# Side-chain replacements in a minibinder against FliW

The target is the bacterial flagellar assembly factor FliW.

Target sequence: MKINTLQFGKLEYDENQIVKFPEGILGFEELKEYLLIKTDNELFYWLTSVDNPNVAFPLIGIRLIDSEFLEKPDSEAFGIVKLDKDPLNITVNLKAPVYINQEIKEGFQTVLDEDKYPVSYQLFKED

Starting binder sequence: MYTKEDLEALKQDEDFKKKLLNYAKRVRVKGFTDEETANYMLSIMELAIEAGIDIKEFIEHFN

This is the structural model for those sequences.
């Protein structure tokens, strides 16, 4: 199967690589099927909709930011990255983590009740 | 606009590497050494290029 991504052009994928989001992603609930595409540097992923490849979320593993972040069993927690041309404006949504179980190819997004985890966590802060 | 090829060339430029490392000393990333922070910034610049974002302003911060 083939998909035309904005970030990497045409990619081939196997149907068993599809990660299903039965509840979707906030704001894009109608999109249920994604590919988790790892970047060359291994720090980031692109979560790209199969049905609408113009919809893609850059992800960072939250434990890179907070090594004590509580994950779900068998699922890694990711924050959606909000990119910007100014590095000081780049943020990660820690309030609404995306959980992905790569063994069963299922994911979901939830909103945490804690004040500790902000929606717009700034990646780079100048001293 | 910078490409991935442009970024790969910058990674080999000793002046760029020095400026990036000096800037990495000014930003705070919990638990990272200055070199780890610099590598993290390189990774985010690559991600920005993949997203179609011009990294000129990133590089201007290093001056």
């Amino acid at each position: 199967m083939k998909i035309n991504t904005l970030q990497f052009g045409k990619l081939e994928y196997d149907e068993n690589q599809i990660v299903k989001f039965p509840e979707g992603i906030l704001g894009f609930e109608e999109l249920k099927e994604y590919l988790l595409i790892k970047t060359d540097n291994e720090l980031f992923y692109w979560l790209t909709s199969v049905d609408n490849p113009n919809v893609a979320f850059p992800l960072i593993g939250i434990r890179l930011i907070d090594s004590e972040f509580l994950e779900k069993p068998d699922s890694e927690a990711f924050g959606i990255v909000k990119l910007d041309k100014d590095p000081l404006n780049i943020t990660v949504n820690l309030k609404a983590p995306v959980y992905i179980n790569q063994e069963i190819k299922e994911g979901f997004q939830t909103v945490l009740d804690e004040d500790k985890y902000p929606v717009s966590y700034q990646l780079f802060k100048e001293d | 606009m910078y490409t991935k090829e442009d970024l790969e060339a910058l990674k080999q430029d000793e002046d760029f590497k020095k400026k990036l490392l000096n800037y990495a000393k000014r930003v705070r990333v919990k638990g990272f050494t200055d070199e780890e922070t610099a590598n993290y910034m390189l990774s985010i610049m690559e991600l920005a290029i993949e997203a179609g974002i011009d990294i000129k302003e990133f590089i201007e911060h290093f001056n």

All structures and effects on binding described here come from calculation, not from experiment.

## 1. Mutant E50R/E57I

Glu50, in binder helix 3, touches target Gln7 and Phe8 and hydrogen-bonds to Trp46. Binder Glu57, in helix 4, lies against target Lys85 and the like-charged Asp86. Replacing both is predicted to be neutral, so the starting design remains the parent sequence. Arg50 trades the Trp46 bond for one to the Gln7 backbone, while Ile57 removes a possible repulsion; gains and losses may cancel.

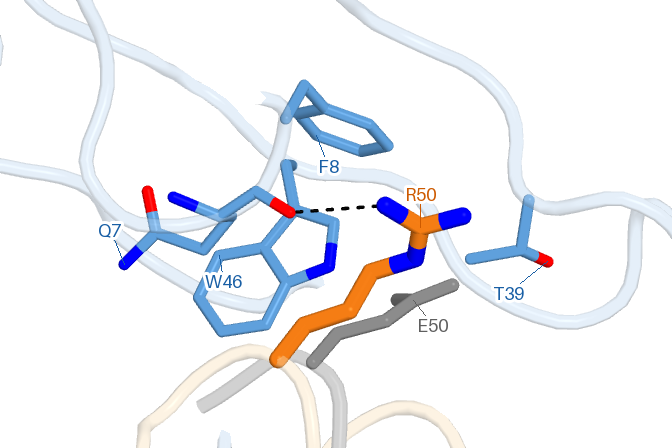
E50R, with the old side chain in gray, the new in orange, and target Gln7, Phe8, Thr39 and Trp46 in blue. In every panel, a dashed line is a polar contact in that particular model; only those that persist from model to model count as bonds in the text.

## 2. Mutant L47H

Leu47, in binder helix 3, nestles among target Phe44, Trp46, Pro58 and Leu83. Histidine is predicted to be strongly deleterious, and no reliable complex emerges. A polar ring probably suits this hydrophobic patch poorly.

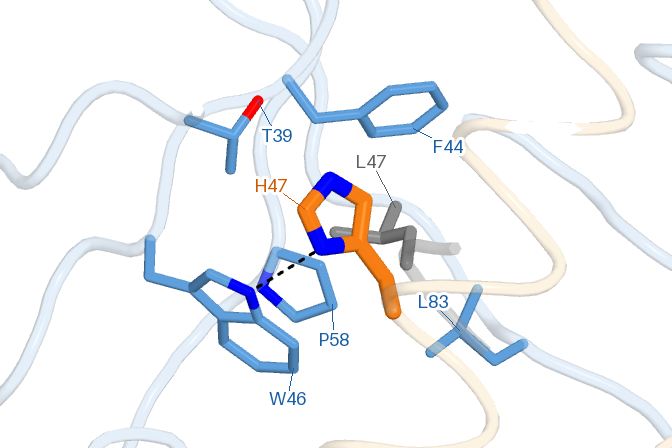
L47H among target Phe44, Trp46, Pro58 and Leu83.

## 3. Mutant S43Q/E46G

In binder helix 3, Ser43 touches target Asn41 and Phe44, while Glu46 hydrogen-bonds to target Asn41 near Asp40. Predicted affinity is essentially unchanged, and neither replacement is kept. Gly46 nearly loses contact, but Gln43 makes a backbone hydrogen bond with Asn41 and reaches target Leu43, perhaps compensating.

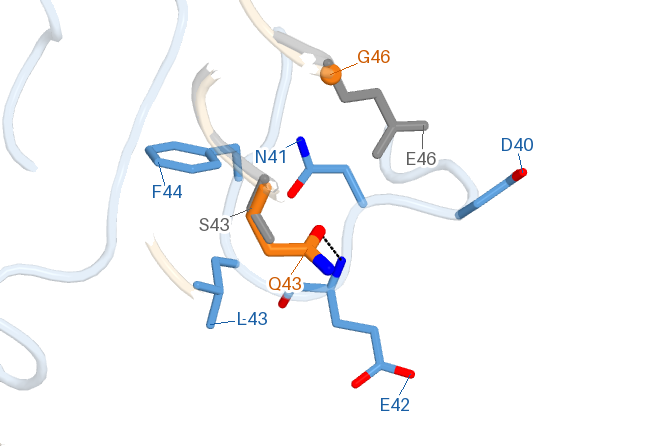
S43Q/E46G beside the target stretch from Asp40 to Phe44.

## 4. Mutant V27N/A51Y/I53Y

Binder Val27, in helix 2, touches target Lys125 and Glu126. Binder Ala51, in helix 3, meets target Trp46, and binder loop residue Ile53 spans target Leu83 to Lys85. The mutant greatly underperforms in silico. Asn27 shifts to target Leu88, both tyrosines contact Leu83, and binder Tyr23 loses its hydrogen bond to Glu126. Crowding by two rings or added polarity at position 27 could be responsible.

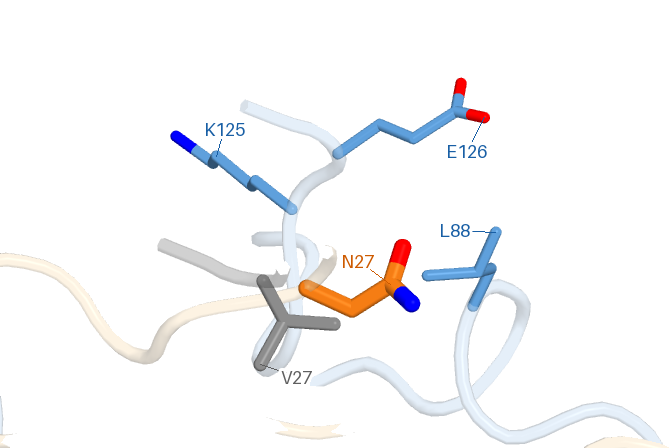
V27N with target Leu88, Lys125 and Glu126.

## 5. Mutant F58V

Phe58, in binder helix 4, rests on target loop residues Lys85, Pro87 and Ile90. With valine, predicted affinity increases sharply, and this mutant becomes the parent sequence.

Val58 keeps Lys85 and Pro87 but no longer reaches Ile90. Elsewhere, binder Tyr23 moves from target Glu126 to Pro87, binder Val27 meets target Phe124, and binder Lys4 forms a salt bridge with target Asp40. In this sequence context, the smaller side chain may let the helices settle differently.

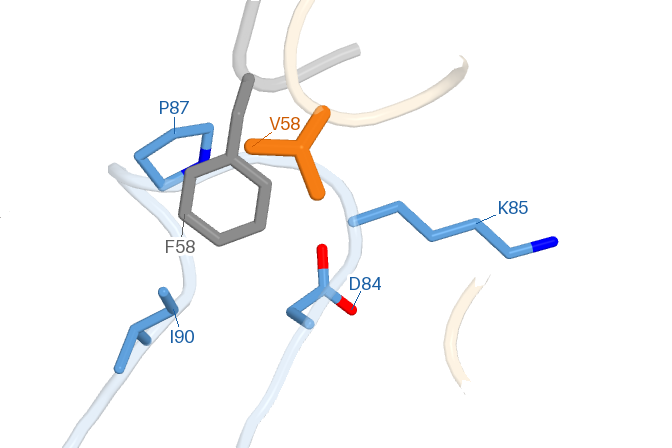
F58V with target Asp84, Lys85, Pro87 and Ile90.

## 6. Mutant R26Y/I53F

Arg26, in binder helix 2, pairs its backbone with that of target Asp127, and binder Ile53 now touches target Leu83. The calculation strongly disfavors the two aromatic replacements. The backbone bond survives and Phe53 adds target Asp84, though binder Tyr40 loses target Leu123. These modest shifts do not explain so large a penalty.

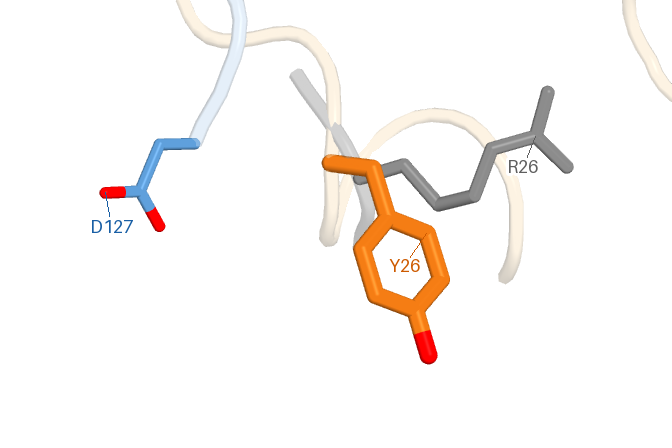
R26Y beside target Asp127.

## 7. Mutant L47S/E57W

Binder Leu47 fills the patch around target Phe44 and Trp46, while binder Glu57 now forms a salt bridge with target Lys85. These replacements are expected to hurt badly, and the binder cannot be placed with confidence. As with histidine, losing the nonpolar leucine is a plausible cause, although Trp57 may contribute.

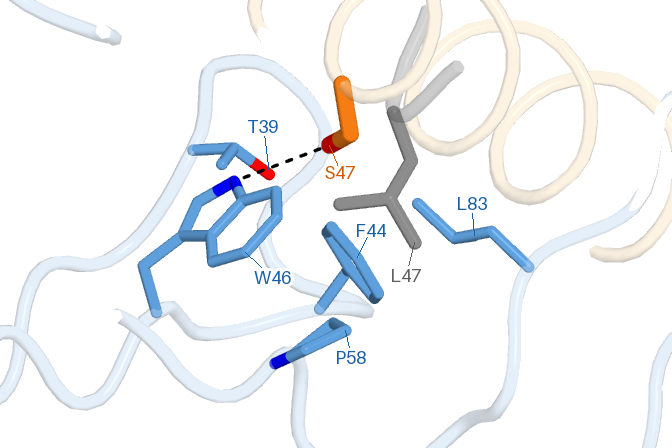
L47S among target Phe44, Trp46, Pro58 and Leu83.

## 8. Mutant R26Y/V27Y/E50Q

Binder Arg26 and Val27 contact target Asp127 and Phe124, respectively, and binder Glu50 hydrogen-bonds to target Trp46. Predicted affinity decreases steeply. With no dependable model of the complex, the loss cannot be traced to any one replacement.

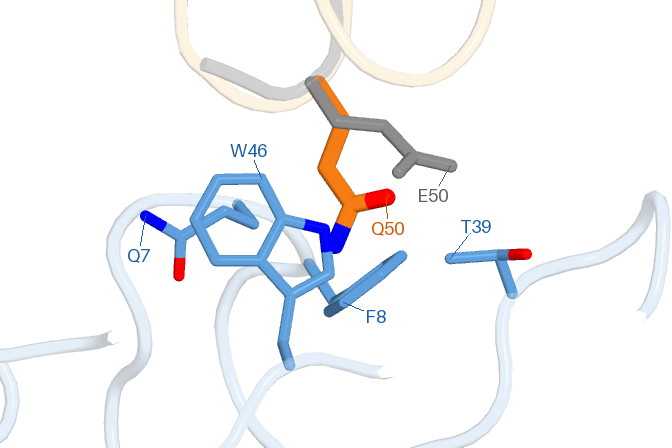
E50Q, laid onto the earlier design's pose, with target Gln7, Phe8, Thr39 and Trp46.

## 9. Mutant R26K/V58I

Binder Arg26 bonds through its backbone to target Asp127, and binder Val58 touches target Lys85 and Pro87. The pair is predicted to be neutral, leaving the parent sequence unchanged. Lys26 preserves the bond, which involves no side-chain atoms. Ile58 loses Pro87, but new packing, including binder Ile44 against target Ile90, may offset that.

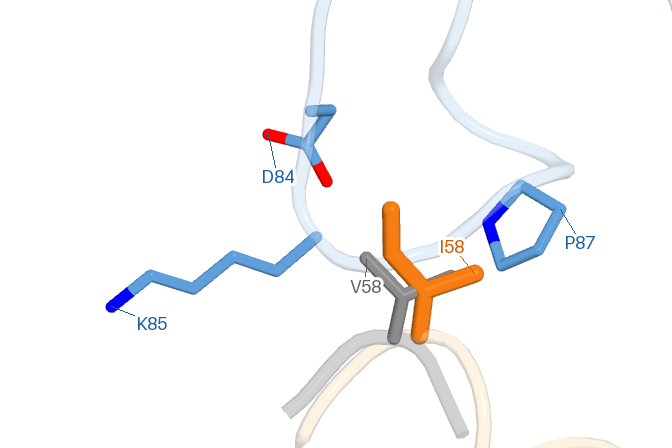
V58I with target Asp84, Lys85 and Pro87.

## 10. Mutant V58E

Binder Val58, against target Lys85 and Pro87, now becomes glutamate. This is predicted to be highly deleterious. Glu58 touches Lys85 without forming a salt bridge, and binder Tyr40 and Met41 lose hydrophobic contacts. The likely cost is partly burying an unpaired charge where nonpolar side chains fit.

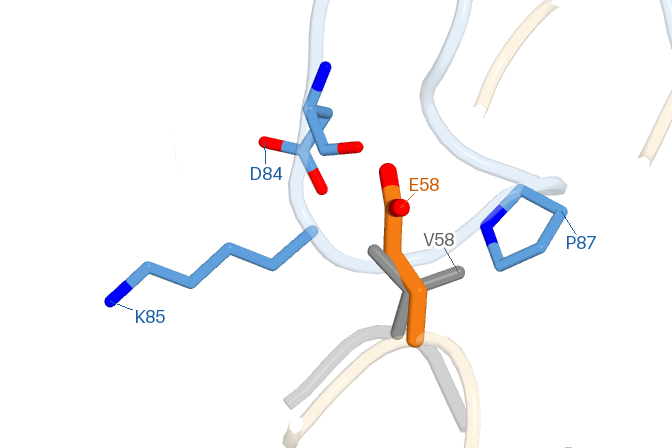
V58E with target Asp84, Lys85 and Pro87.

## 11. Mutant V27I/E46K/V58F

Binder Val27 touches target Phe124, binder Glu46 bonds to target Asn41, and binder Val58 meets target Lys85 and Pro87. The combination underperforms the parent sequence in silico. Ile27 adds target Glu126, and Phe58 regains target Ile90. Lys46 forms a salt bridge with target Asp40, but binder Lys4 loses its own, so the charge reversal may gain little. Phenylalanine may also be costly here, as mutant 5 suggests.

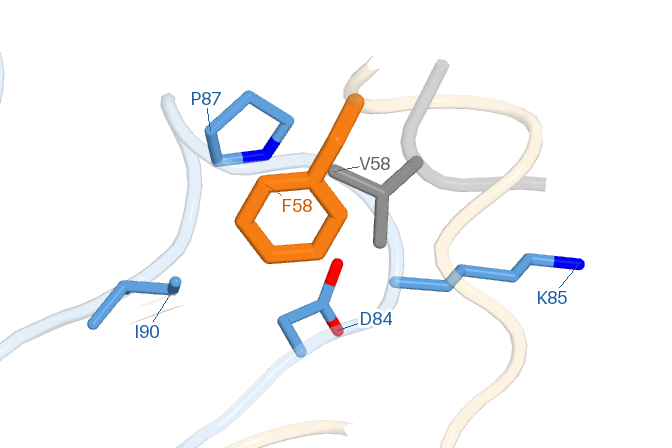
V58F with target Asp84, Lys85, Pro87 and Ile90.

## 12. Mutant Y40R/M41L

In binder helix 3, Tyr40 touches target Leu43, Ile60, Leu64, Leu123 and Phe124, while its neighbor Met41 touches target Pro87 and Phe124. The calculation favors the double replacement, which is carried forward.

Arg40 keeps only the Phe124 packing, and Leu41 retains both partners of methionine. Meanwhile, binder Ile44 gains target Ile90 and Leu123, and binder Val27 gains target Leu88. Closer seating of these residues may outweigh the lost ring contacts, but neither replacement can be credited alone.

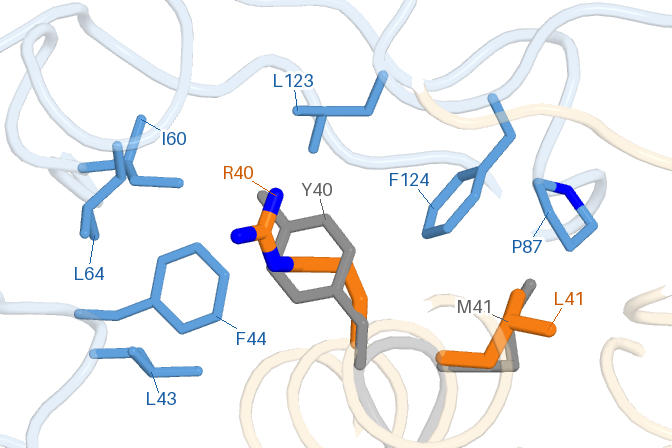
Y40R/M41L with target Leu43, Ile60, Leu64, Pro87, Leu123 and Phe124.

## 13. Mutant I53L/E57W

Binder Ile53 lies on target Leu83, and binder Glu57 pairs with the charge of target Lys85. The mutant is expected to hurt binding considerably. Both new side chains keep these neighbors, but the salt bridge disappears. Since mutant 1 tolerates isoleucine at position 57, in a background lacking that bridge, the lost charge pair, tryptophan's bulk or leucine's shape could each matter.

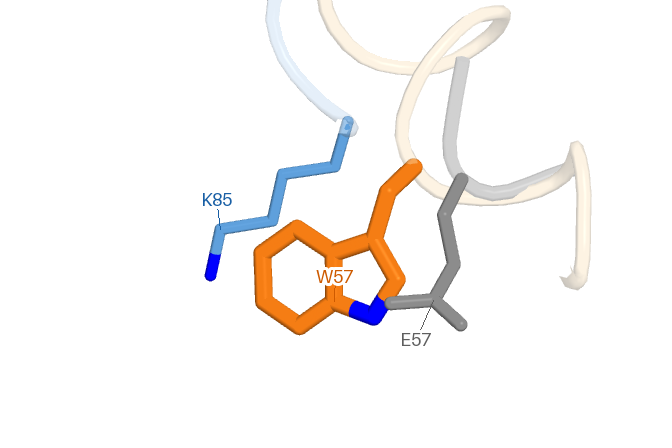
E57W beside target Lys85.

## 14. Mutant E50V

Binder Glu50 touches target Gln7, Phe8 and Thr39 and hydrogen-bonds to Trp46, close to the like-charged Asp40. Predicted affinity decreases with valine, so glutamate stays. Val50 preserves most of the packing but loses Thr39 and the hydrogen bond, which suggests that a long polar side chain is worth more here than relief from repulsion.

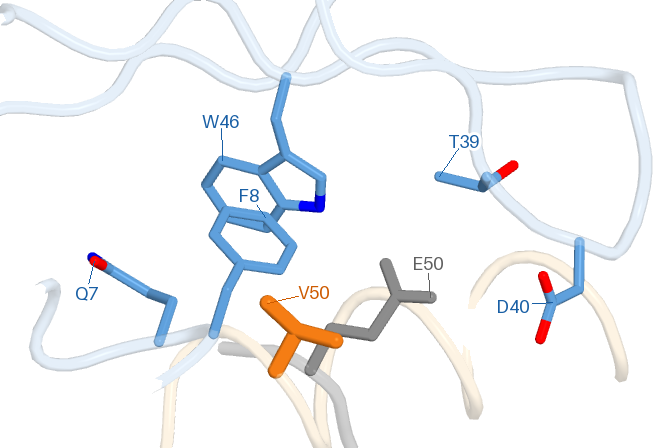
E50V with target Gln7, Phe8, Thr39, Asp40 and Trp46.

## 15. Mutant S43G/A48M/V58F

Binder Ser43 makes a backbone hydrogen bond with target Asn41, and Ala48, in the same binder helix, only grazes target Leu83. Binder Val58 touches target Lys85 and Pro87. Together the replacements are predicted to be beneficial, and all enter the parent sequence.

Gly43 makes little contact, Met48 reaches Leu83 and Lys85, and Phe58 adds target Ile90. Binder Val27 takes over from its neighbor Arg28 in bonding to the backbone of target Lys125. The accompanying replacements may accommodate phenylalanine or simply outweigh its cost.

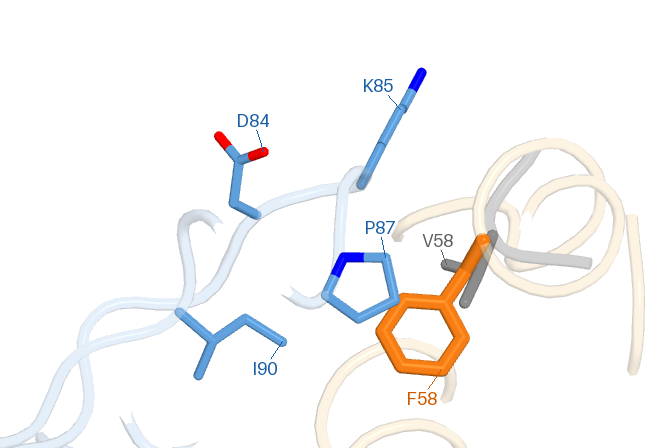
V58F against target Asp84, Lys85, Pro87 and Ile90.

## 16. Mutant Y23F/R26K/M48A

In binder helix 2, Tyr23 rests on target Pro87 and Arg26 only brushes the target's C-terminus. Binder Met48 contacts target Leu83 and Lys85. The calculation strongly disfavors this mutant. Phe23 keeps Pro87 and Lys26 gains a backbone bond to target Asp127, but Ala48 scarcely reaches Leu83, and binder Val27 loses its bond to target Lys125. Lost methionine packing is a likely contributor, though it is not tested alone.

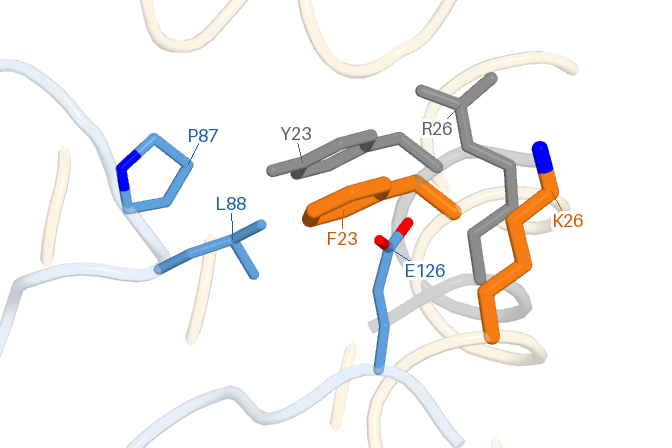
R26K and Y23F with target Pro87, Leu88 and Glu126.

## The resulting design and what FliW favors

Mutant 15 is the best design, far outperforming the start in silico with a confidently modelled interface. It carries Y40R/M41L/S43G/A48M, with position 58 back at phenylalanine.

Final binder sequence: MYTKEDLEALKQDEDFKKKLLNYAKRVRVKGFTDEETANRLLGIMELMIEAGIDIKEFIEHFN

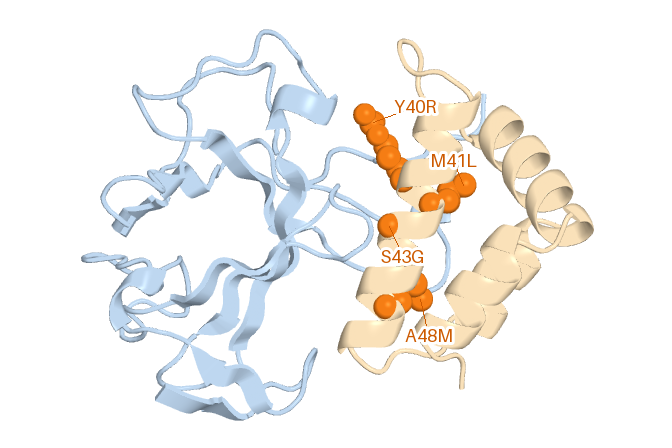
The final complex, with the target in pale blue, the binder in pale orange and side chains that differ from the start as orange spheres.

The predictions favor a hydrophobic face on binder helix 3: Leu47 against target Phe44, Trp46, Pro58 and Leu83; Leu41 and Ile44 against target Phe124; and Met48 reaching target Leu83 and Lys85. Around this face, they favor a long hydrogen-bonding side chain at binder position 50 and retain Val27 and Arg40 beside target Phe124. Binder position 58 does best when nonpolar, with the preferred size apparently depending on the surrounding sequence, while positions 43 and 46 seem more permissive.

The calculations argue against polar residues at binder position 47, valine at 50 and a negative charge at 58. New aromatic side chains at 26, 27, 51, 53 and 57 also accompany large predicted losses, although that evidence comes only from combined replacements.